Biochemist: How does a nanobody grip a site where greasy leucines and isoleucines lie among small hydroxyl groups and charged side chains? It has to cover the carbon without leaving the polar groups stranded.

Structural biologist: That is the problem posed by the helices and adjoining loops of this response regulator from Dyadobacter psychrotolerans. All the structures and binding effects here are a prediction model's presumably reasonable guesses, not measurements.

Biochemist: The target sequence is: MNDTICILLAEDDEDDVFLFDHALRDSGLTYMLTVVTDGSEVISELSSDIPPDLLFLDINMPRLNGIECFTLVKSTSGLPKIPVIFLSTNTSLKVVKQVEDLGAQGFIMKPNSIDALNHILASVLEIDWTKRKKQDFLFYGRT

The starting nanobody is: EVQLVESGGGLVQAGGSLRLSCVASGISLSNEALAWYRQPPGNERDWVATIVKEYKLYADSVKGRFTVSRDNAKNTLYLQMNSLEPEDTATYYCWDVLGNIWGQGTLVTVSS

Predicted starting complex, target first:
């Protein structure tokens, strides 16, 4: 029985990392969290001896942003094919559609409120993303 | 009318070199994630190389022999292929990853 989920979070904002870590601690999951702050580090983690089961990928990062990182991952053979869920504060619906069509599993529109972000993360973390089934793609704060 | 057009393929002896080009029209290749794939006769399409900004990745089978690059002024993606081997024989395609646009392909034949 595999109880531990290995989660990679690519996020350079310390406050968002703190909120994500807090949501994981409250989720009841047995997990390992690895955090990277640059899209280029994502490739290294996917190539490691113990690759993650799940990637949460922020768009706004230095050097290699989340979109660029995702396109590199999707164009490259030999990397593990794991679910990718995006996080972003401001992204056009055209880009959202493009990453969905390219095979991302979900997209979190980060709200302005800490409470709203916590509620979105709690509901997203209740989903077993490692099972391949249809889910809503876009996650956002109500009103 | 977005198009990618590959060229530069041909017949070459083992150990030889070729440079493939992929010219884009209808889009700018600046800041695009771009890849080369190849399809050997009777086989599935295999990844060769990808370029995003300054980051370049290569399949193990071509690492050290092939170089991907681009010229934004000419709106052209390149694949420099050195030390070619018969198993490099394939139709080579360029791919604009996010736009999901493929070229028509250019045939490379490497004779022993």
């Amino acid at each position: 029985m595999n109880d531990t989920i290995c989660i990679l979070l690519a996020e350079d904002d310390e406050d968002d990392v703190f909120l994500f870590d807090h949501a994981l601690r409250d989720s009841g999951l047995t997990y390992m969290l690895t955090v990277v702050t640059d899209g280029s580090e994502v490739i290294s983690e996917l190539s490691s001896d113990i690759p993650p089961d799940l990637l949460f990928l922020d768009i706004n990062m230095p050097r290699l942003n989340g979109i660029e990182c995702f396109t590199l991952v999707k164009s490259t053979s030999g990397l593990p094919k794991i679910p990718v869920i995006f996080l972003s504060t401001n992204t056009s619906l055209k880009v959202v559609k493009q990453v969905e069509d390219l095979g991302a599993q979900g997209f979190i529109m980060k709200p302005n409120s800490i409470d709203a972000l916590n509620h979105i993360l709690a509901s997203v973390l209740e989903i077993d993303w490692t099972k391949r089934k249809k889910q809503d793609f876009l996650f956002y704060g109500r009103t | 009318e977005v198009q990618l057009v590959e060229s530069g393929g041909g017949l070459v002896q083992a150990g030889g070199s070729l440079r493939l080009s992929c010219v884009a029209s209808g889009i700018s290749l600046s800041n695009e994630a771009l890849a080369w794939y190849r399809q050997p006769p009777g086989n599935e399409r295999d990844w060769v190389a990808t370029i995003v900004k300054e980051y370049k990745l290569y399949a193990d089978s071509v690492k050290g022999r092939f170089t991907v690059s681009r010229d934004n002024a000419k709106n052209t993606l390149y694949l420099q292929m050195n030390s070619l081997e018969p198993e490099d024989t394939a139709t080579y395609y360029c791919w604009d990853v996010l736009g999901n646009i493929w070229g028509q392909g250019t045939l490379v034949t490497v004779s022993s």

Numbering runs sequentially along each chain, with no antibody scheme. What does the binder mutation p.Tyr55Lys do?

Structural biologist: Tyr55, in CDR2, rests against the target's Ser40 and Leu64. The mutation is predicted to weaken binding severely, and no reliable pose emerges. A flexible, charged lysine is probably a poor substitute for a flat ring over leucine.

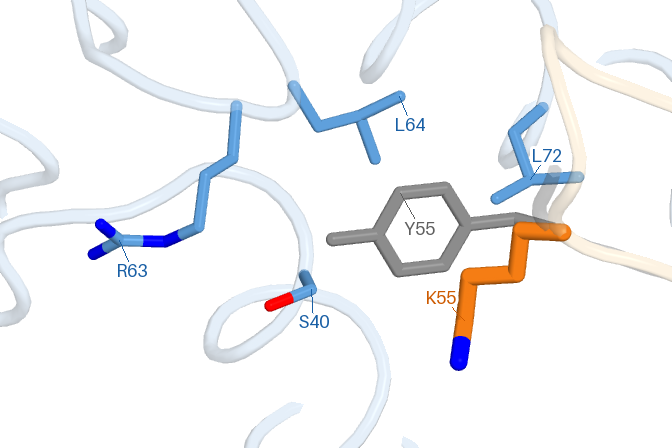
The p.Tyr55Lys mutant overlaid on the reference pose near target Ser40 and Leu64, with the old side chain gray, the new one orange and target residues blue. These views use one predicted model apiece and draw its polar contacts as dashes; only those that persist from model to model count as bonds in the text.

Biochemist: And p.Leu98Met, in CDR3?

Structural biologist: The binder's Leu98 touches Thr71 and Gln98 of the target. Methionine is predicted to diminish binding, and its placement is uncertain. Both residues are hydrophobic, so leucine's branched shape may matter.

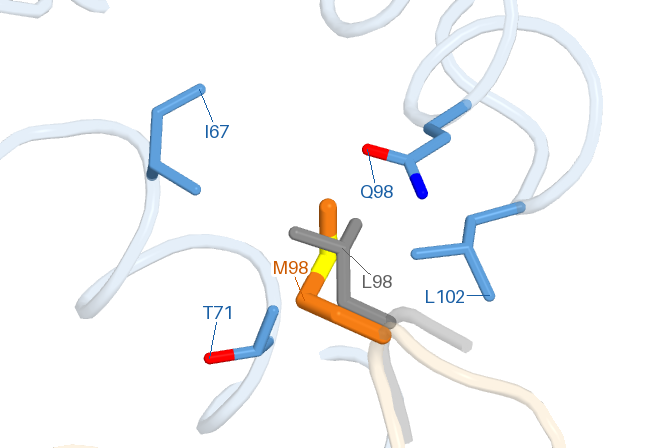
Close-up of p.Leu98Met with target Thr71 and Gln98.

Biochemist: What about p.Ala35Leu with p.Val52Ile?

Structural biologist: Ala35, in CDR1, only grazes the target's Ser75, while Val52, in CDR2, meets its Leu64, Glu68 and Leu72. The pair is predicted to be strongly deleterious, with no dependable pose. Added bulk might crowd the interface, but neither mutation can be singled out.

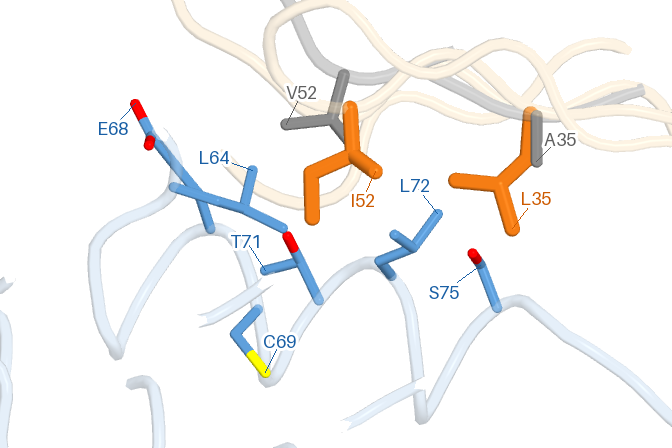
The p.Ala35Leu and p.Val52Ile mutant overlaid on the reference pose near target Leu64, Glu68, Leu72 and Ser75.

Biochemist: How does p.Leu34Ile fare?

Structural biologist: Leu34, in CDR1, has no consistent contact with the target. The mutation is predicted to boost binding, and this mutant becomes the reference. Ile34 makes no steady contact either, and the binder's Trp47 loses touch with target Ser77. The contacts don't explain the gain, though isoleucine might support the loop differently.

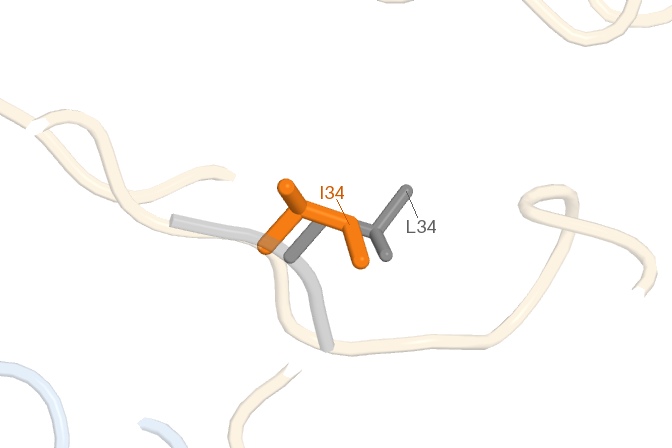
Close-up of p.Leu34Ile, with no target residue near enough to draw.

Biochemist: What happens with p.Trp95Tyr?

Structural biologist: Trp95, in CDR3, lies against the target's Ser75. Tyrosine is predicted to diminish binding sharply. It keeps no steady target contact, although the binder's Trp47 now touches Ser75 and Ser77. The smaller ring probably cannot span the gap that the indole fills.

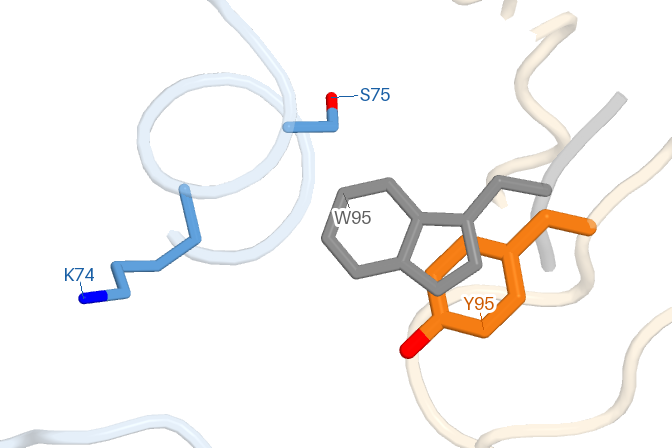
Close-up of p.Trp95Tyr with target Lys74 and Ser75.

Biochemist: And p.Leu98Gln?

Structural biologist: Leu98 still meets the target's Thr71 and Gln98, and replacing it is predicted to be deleterious. The glutamine touches target Leu102 instead, while the binder's Val97 picks up Lys74. Like methionine, glutamine lacks leucine's branched hydrocarbon tip, which seems to suit the original spot.

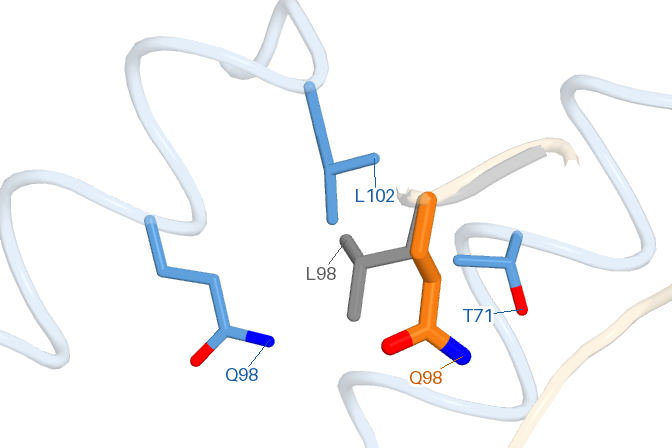
Close-up of p.Leu98Gln with target Thr71, Gln98 and Leu102.

Biochemist: Next door, what does p.Val97Gly do?

Structural biologist: The binder's Val97 sits against target Thr71, Ser75 and Leu102. Glycine is predicted to weaken binding greatly, leaving the pose unresolved. Removing the side chain probably opens a gap and loosens CDR3.

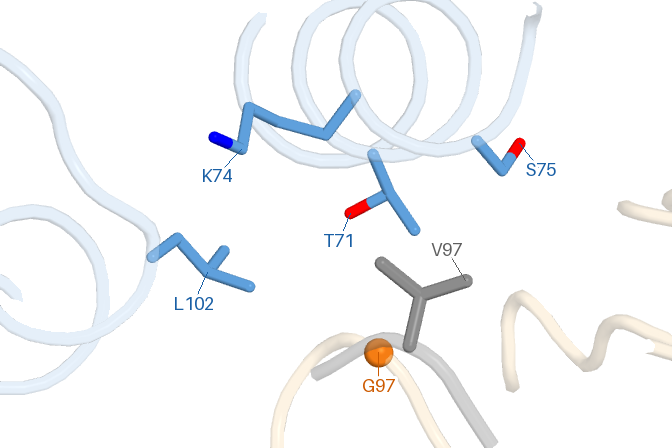
Close-up of p.Val97Gly with target Thr71, Ser75 and Leu102.

Biochemist: Consider p.Thr50Val with p.Leu57Gly, both in CDR2.

Structural biologist: Thr50 touches the target's Leu72 and Ser75 and hydrogen-bonds to that serine, while Leu57 covers target Ile43 and Leu72. Together the mutations are predicted to be highly deleterious, and the binder cannot be placed reliably. Valine keeps threonine's shape without its hydroxyl, and glycine removes a hydrophobic side chain. Either loss, or both, could be responsible.

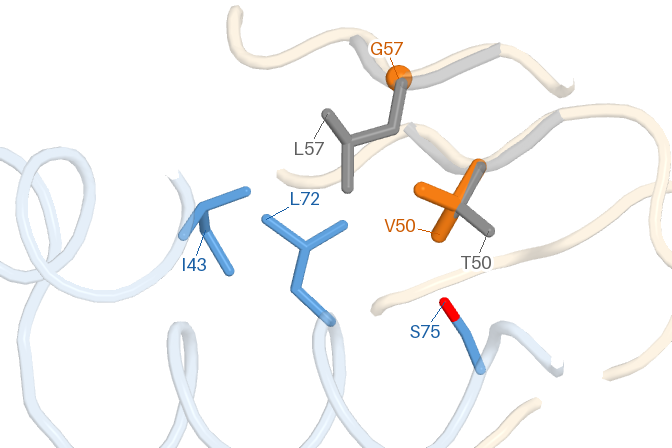
The p.Thr50Val and p.Leu57Gly mutant overlaid on the reference pose near target Ile43, Leu72 and Ser75.

Biochemist: What about p.Val52Leu?

Structural biologist: In the current reference, Val52 touches the target's Glu68 and Leu72. Leucine is predicted to strengthen binding, so this becomes the reference, with Ile34 retained. Leu52 keeps both contacts and also reaches target Leu64, although the binder's Lys53 loses its packing contact with Glu68. The longer side chain probably bridges the two target leucines better. Isoleucine appeared here only alongside p.Ala35Leu, so its own effect remains unknown.

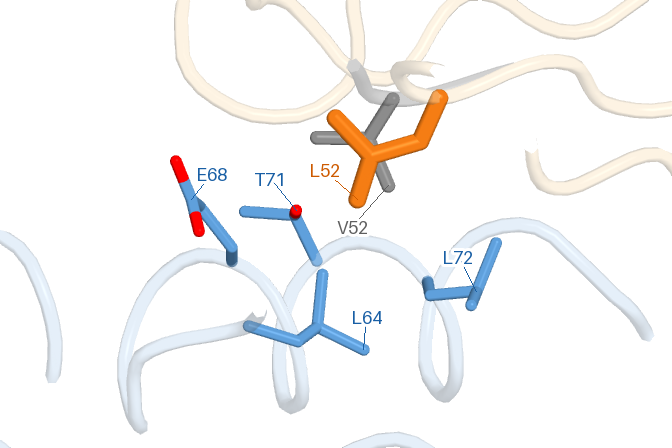
Close-up of p.Val52Leu with target Leu64, Glu68 and Leu72.

Biochemist: And p.Val97Ala with p.Leu98Thr?

Structural biologist: Val97 now meets the target's Thr71 and Ser75, and Leu98 its Thr71 and Gln98. This combination is predicted to diminish binding substantially, and it yields no trustworthy pose. Both side chains shrink, plausibly leaving Thr71 poorly covered, but their effects cannot be separated.

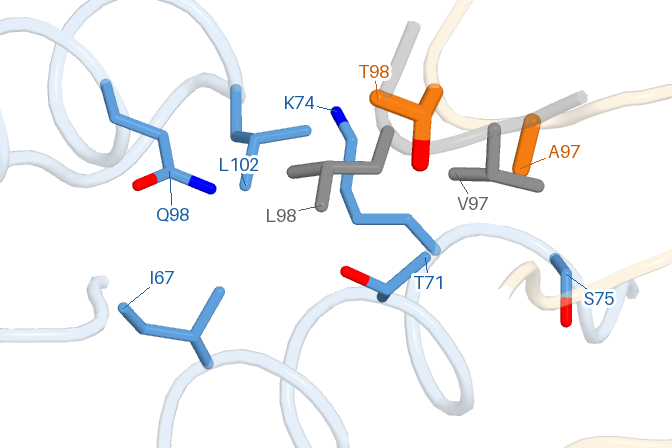
Close-up of p.Val97Ala and p.Leu98Thr with target Thr71, Ser75 and Gln98.

Biochemist: How does p.Ala33Tyr turn out?

Structural biologist: The methyl group of Ala33, in CDR1, touches target Thr71. Tyrosine is predicted to weaken binding drastically, with no settled arrangement of the complex. There is probably no room for a ring so close to the helix.

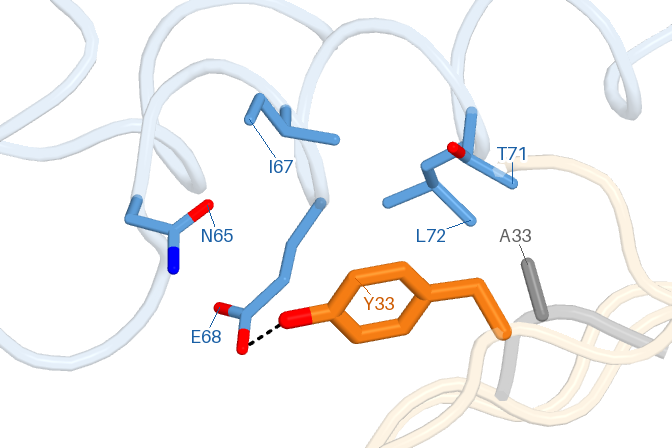
Close-up of p.Ala33Tyr with target Glu68, Thr71 and Leu72.

Biochemist: What of p.Leu57Met?

Structural biologist: In this reference, Leu57 contacts the target's Leu72. The mutation is predicted to be neutral, so leucine stays. Methionine makes the same contact, suggesting that this position is less particular about shape than binder position 98.

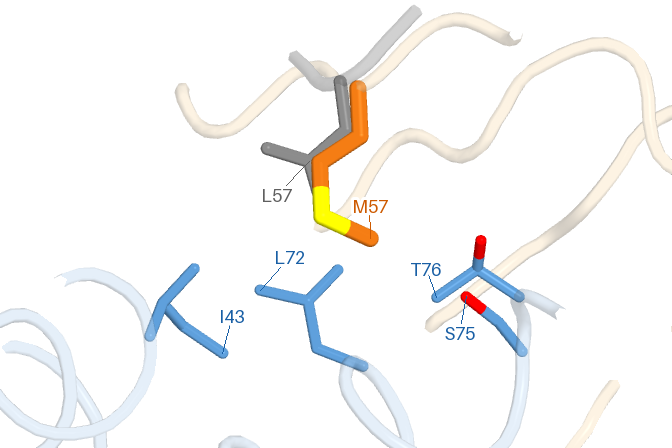
Close-up of p.Leu57Met with target Ile43 and Leu72.

Biochemist: And p.Thr50Trp?

Structural biologist: Thr50 still nestles against the target's Leu72 and Ser75, with its hydrogen bond to the serine. Tryptophan is predicted to be severely deleterious, and no convincing pose is found. It removes the hydroxyl, as valine did, and probably overfills the space as well.

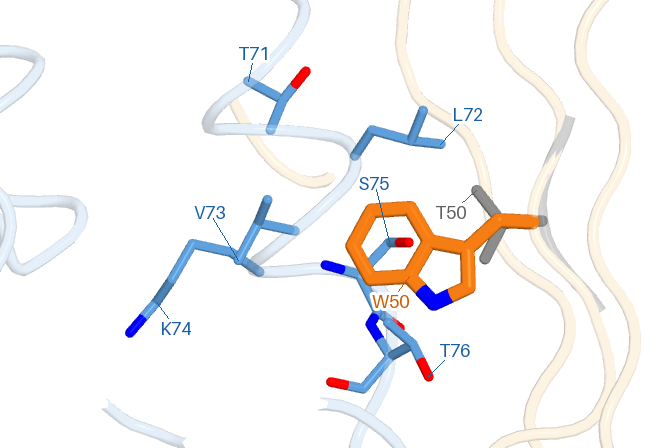
The p.Thr50Trp mutant overlaid on the reference pose near target Leu72 and Ser75.

Biochemist: What happens with p.Glu32Arg and p.Tyr55Phe together?

Structural biologist: Glu32, in CDR1, has no steady target contact, and Tyr55 lies on the target's Ser40 and Leu64. The pair is predicted to be beneficial, and both mutations enter the reference. Phe55 keeps the same partners, while Arg32 makes no consistent contact, so the contacts don't account for the gain. The target carries many acidic residues, and reversing a charge might help at a distance, but this mutant alone cannot assign the credit.

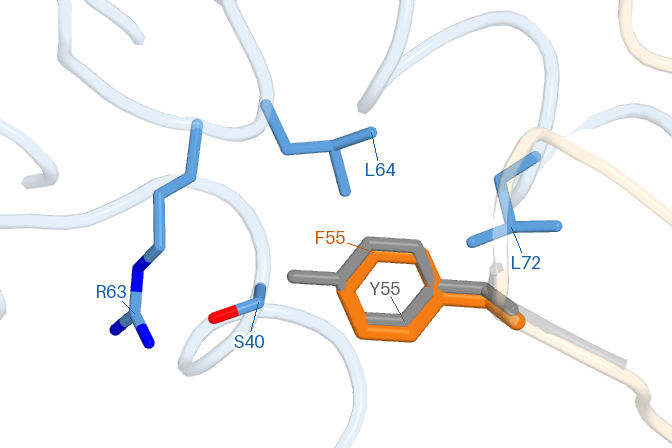
Close-up of p.Tyr55Phe with target Ser40 and Leu64.

Biochemist: And p.Phe55Tyr, with Arg32 left in place?

Structural biologist: Phe55 covers the target's Ser40 and Leu64. Restoring the hydroxyl is predicted to leave binding about the same, so the reference keeps phenylalanine. Tyrosine touches the same two residues, suggesting that the ring is what counts. By inference, the previous gain comes mainly from Arg32.

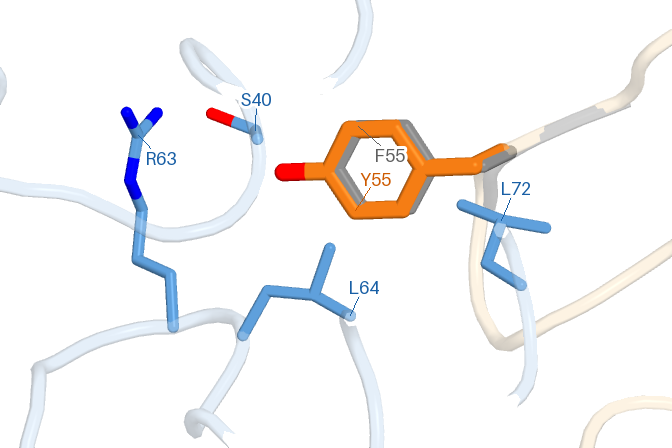
Close-up of p.Phe55Tyr with target Ser40 and Leu64.

Biochemist: Which design comes out best overall?

Structural biologist: The one carrying p.Glu32Arg, p.Leu34Ile, p.Val52Leu and p.Tyr55Phe. It is predicted to bind far better than the starting nanobody, and its interface is modelled with confidence.

Its sequence is: EVQLVESGGGLVQAGGSLRLSCVASGISLSNRAIAWYRQPPGNERDWVATILKEFKLYADSVKGRFTVSRDNAKNTLYLQMNSLEPEDTATYYCWDVLGNIWGQGTLVTVSS

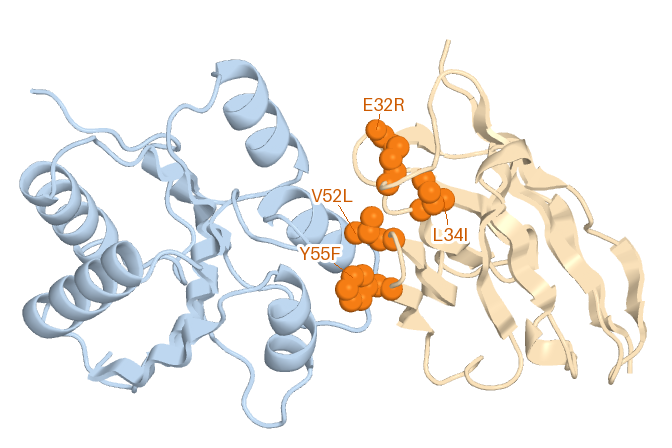
The whole final complex, with the target pale blue, the binder pale orange and the side chains that differ from the start shown as orange spheres.

Biochemist: So what does this target want from a binder?

Structural biologist: The predictions favor close coverage of the helix bearing the target's Glu68, Thr71, Leu72 and Ser75. In CDR2, that means Leu52 between target Leu64 and Leu72, an aromatic ring at 55 over Leu64, and leucine or methionine at 57 against Leu72. CDR3 contributes the broad Trp95 against target Lys74 and Ser75, with the branched Val97 and Leu98 against Thr71. Away from direct contact, the predictions favor Ile34 and probably Arg32.

The polar groups have partners too. The binder's Thr50 hydrogen-bonds to target Ser75, and framework Tyr37 to that serine's backbone. Binder Lys53 forms a salt bridge with Glu68 and a hydrogen bond to the Arg63 backbone, although Tyr37 and Lys53 are never varied here.

The predictions argue against large rings at binder positions 33 and 50, lysine at 55, smaller side chains at 95 and 97, and methionine or glutamine at 98.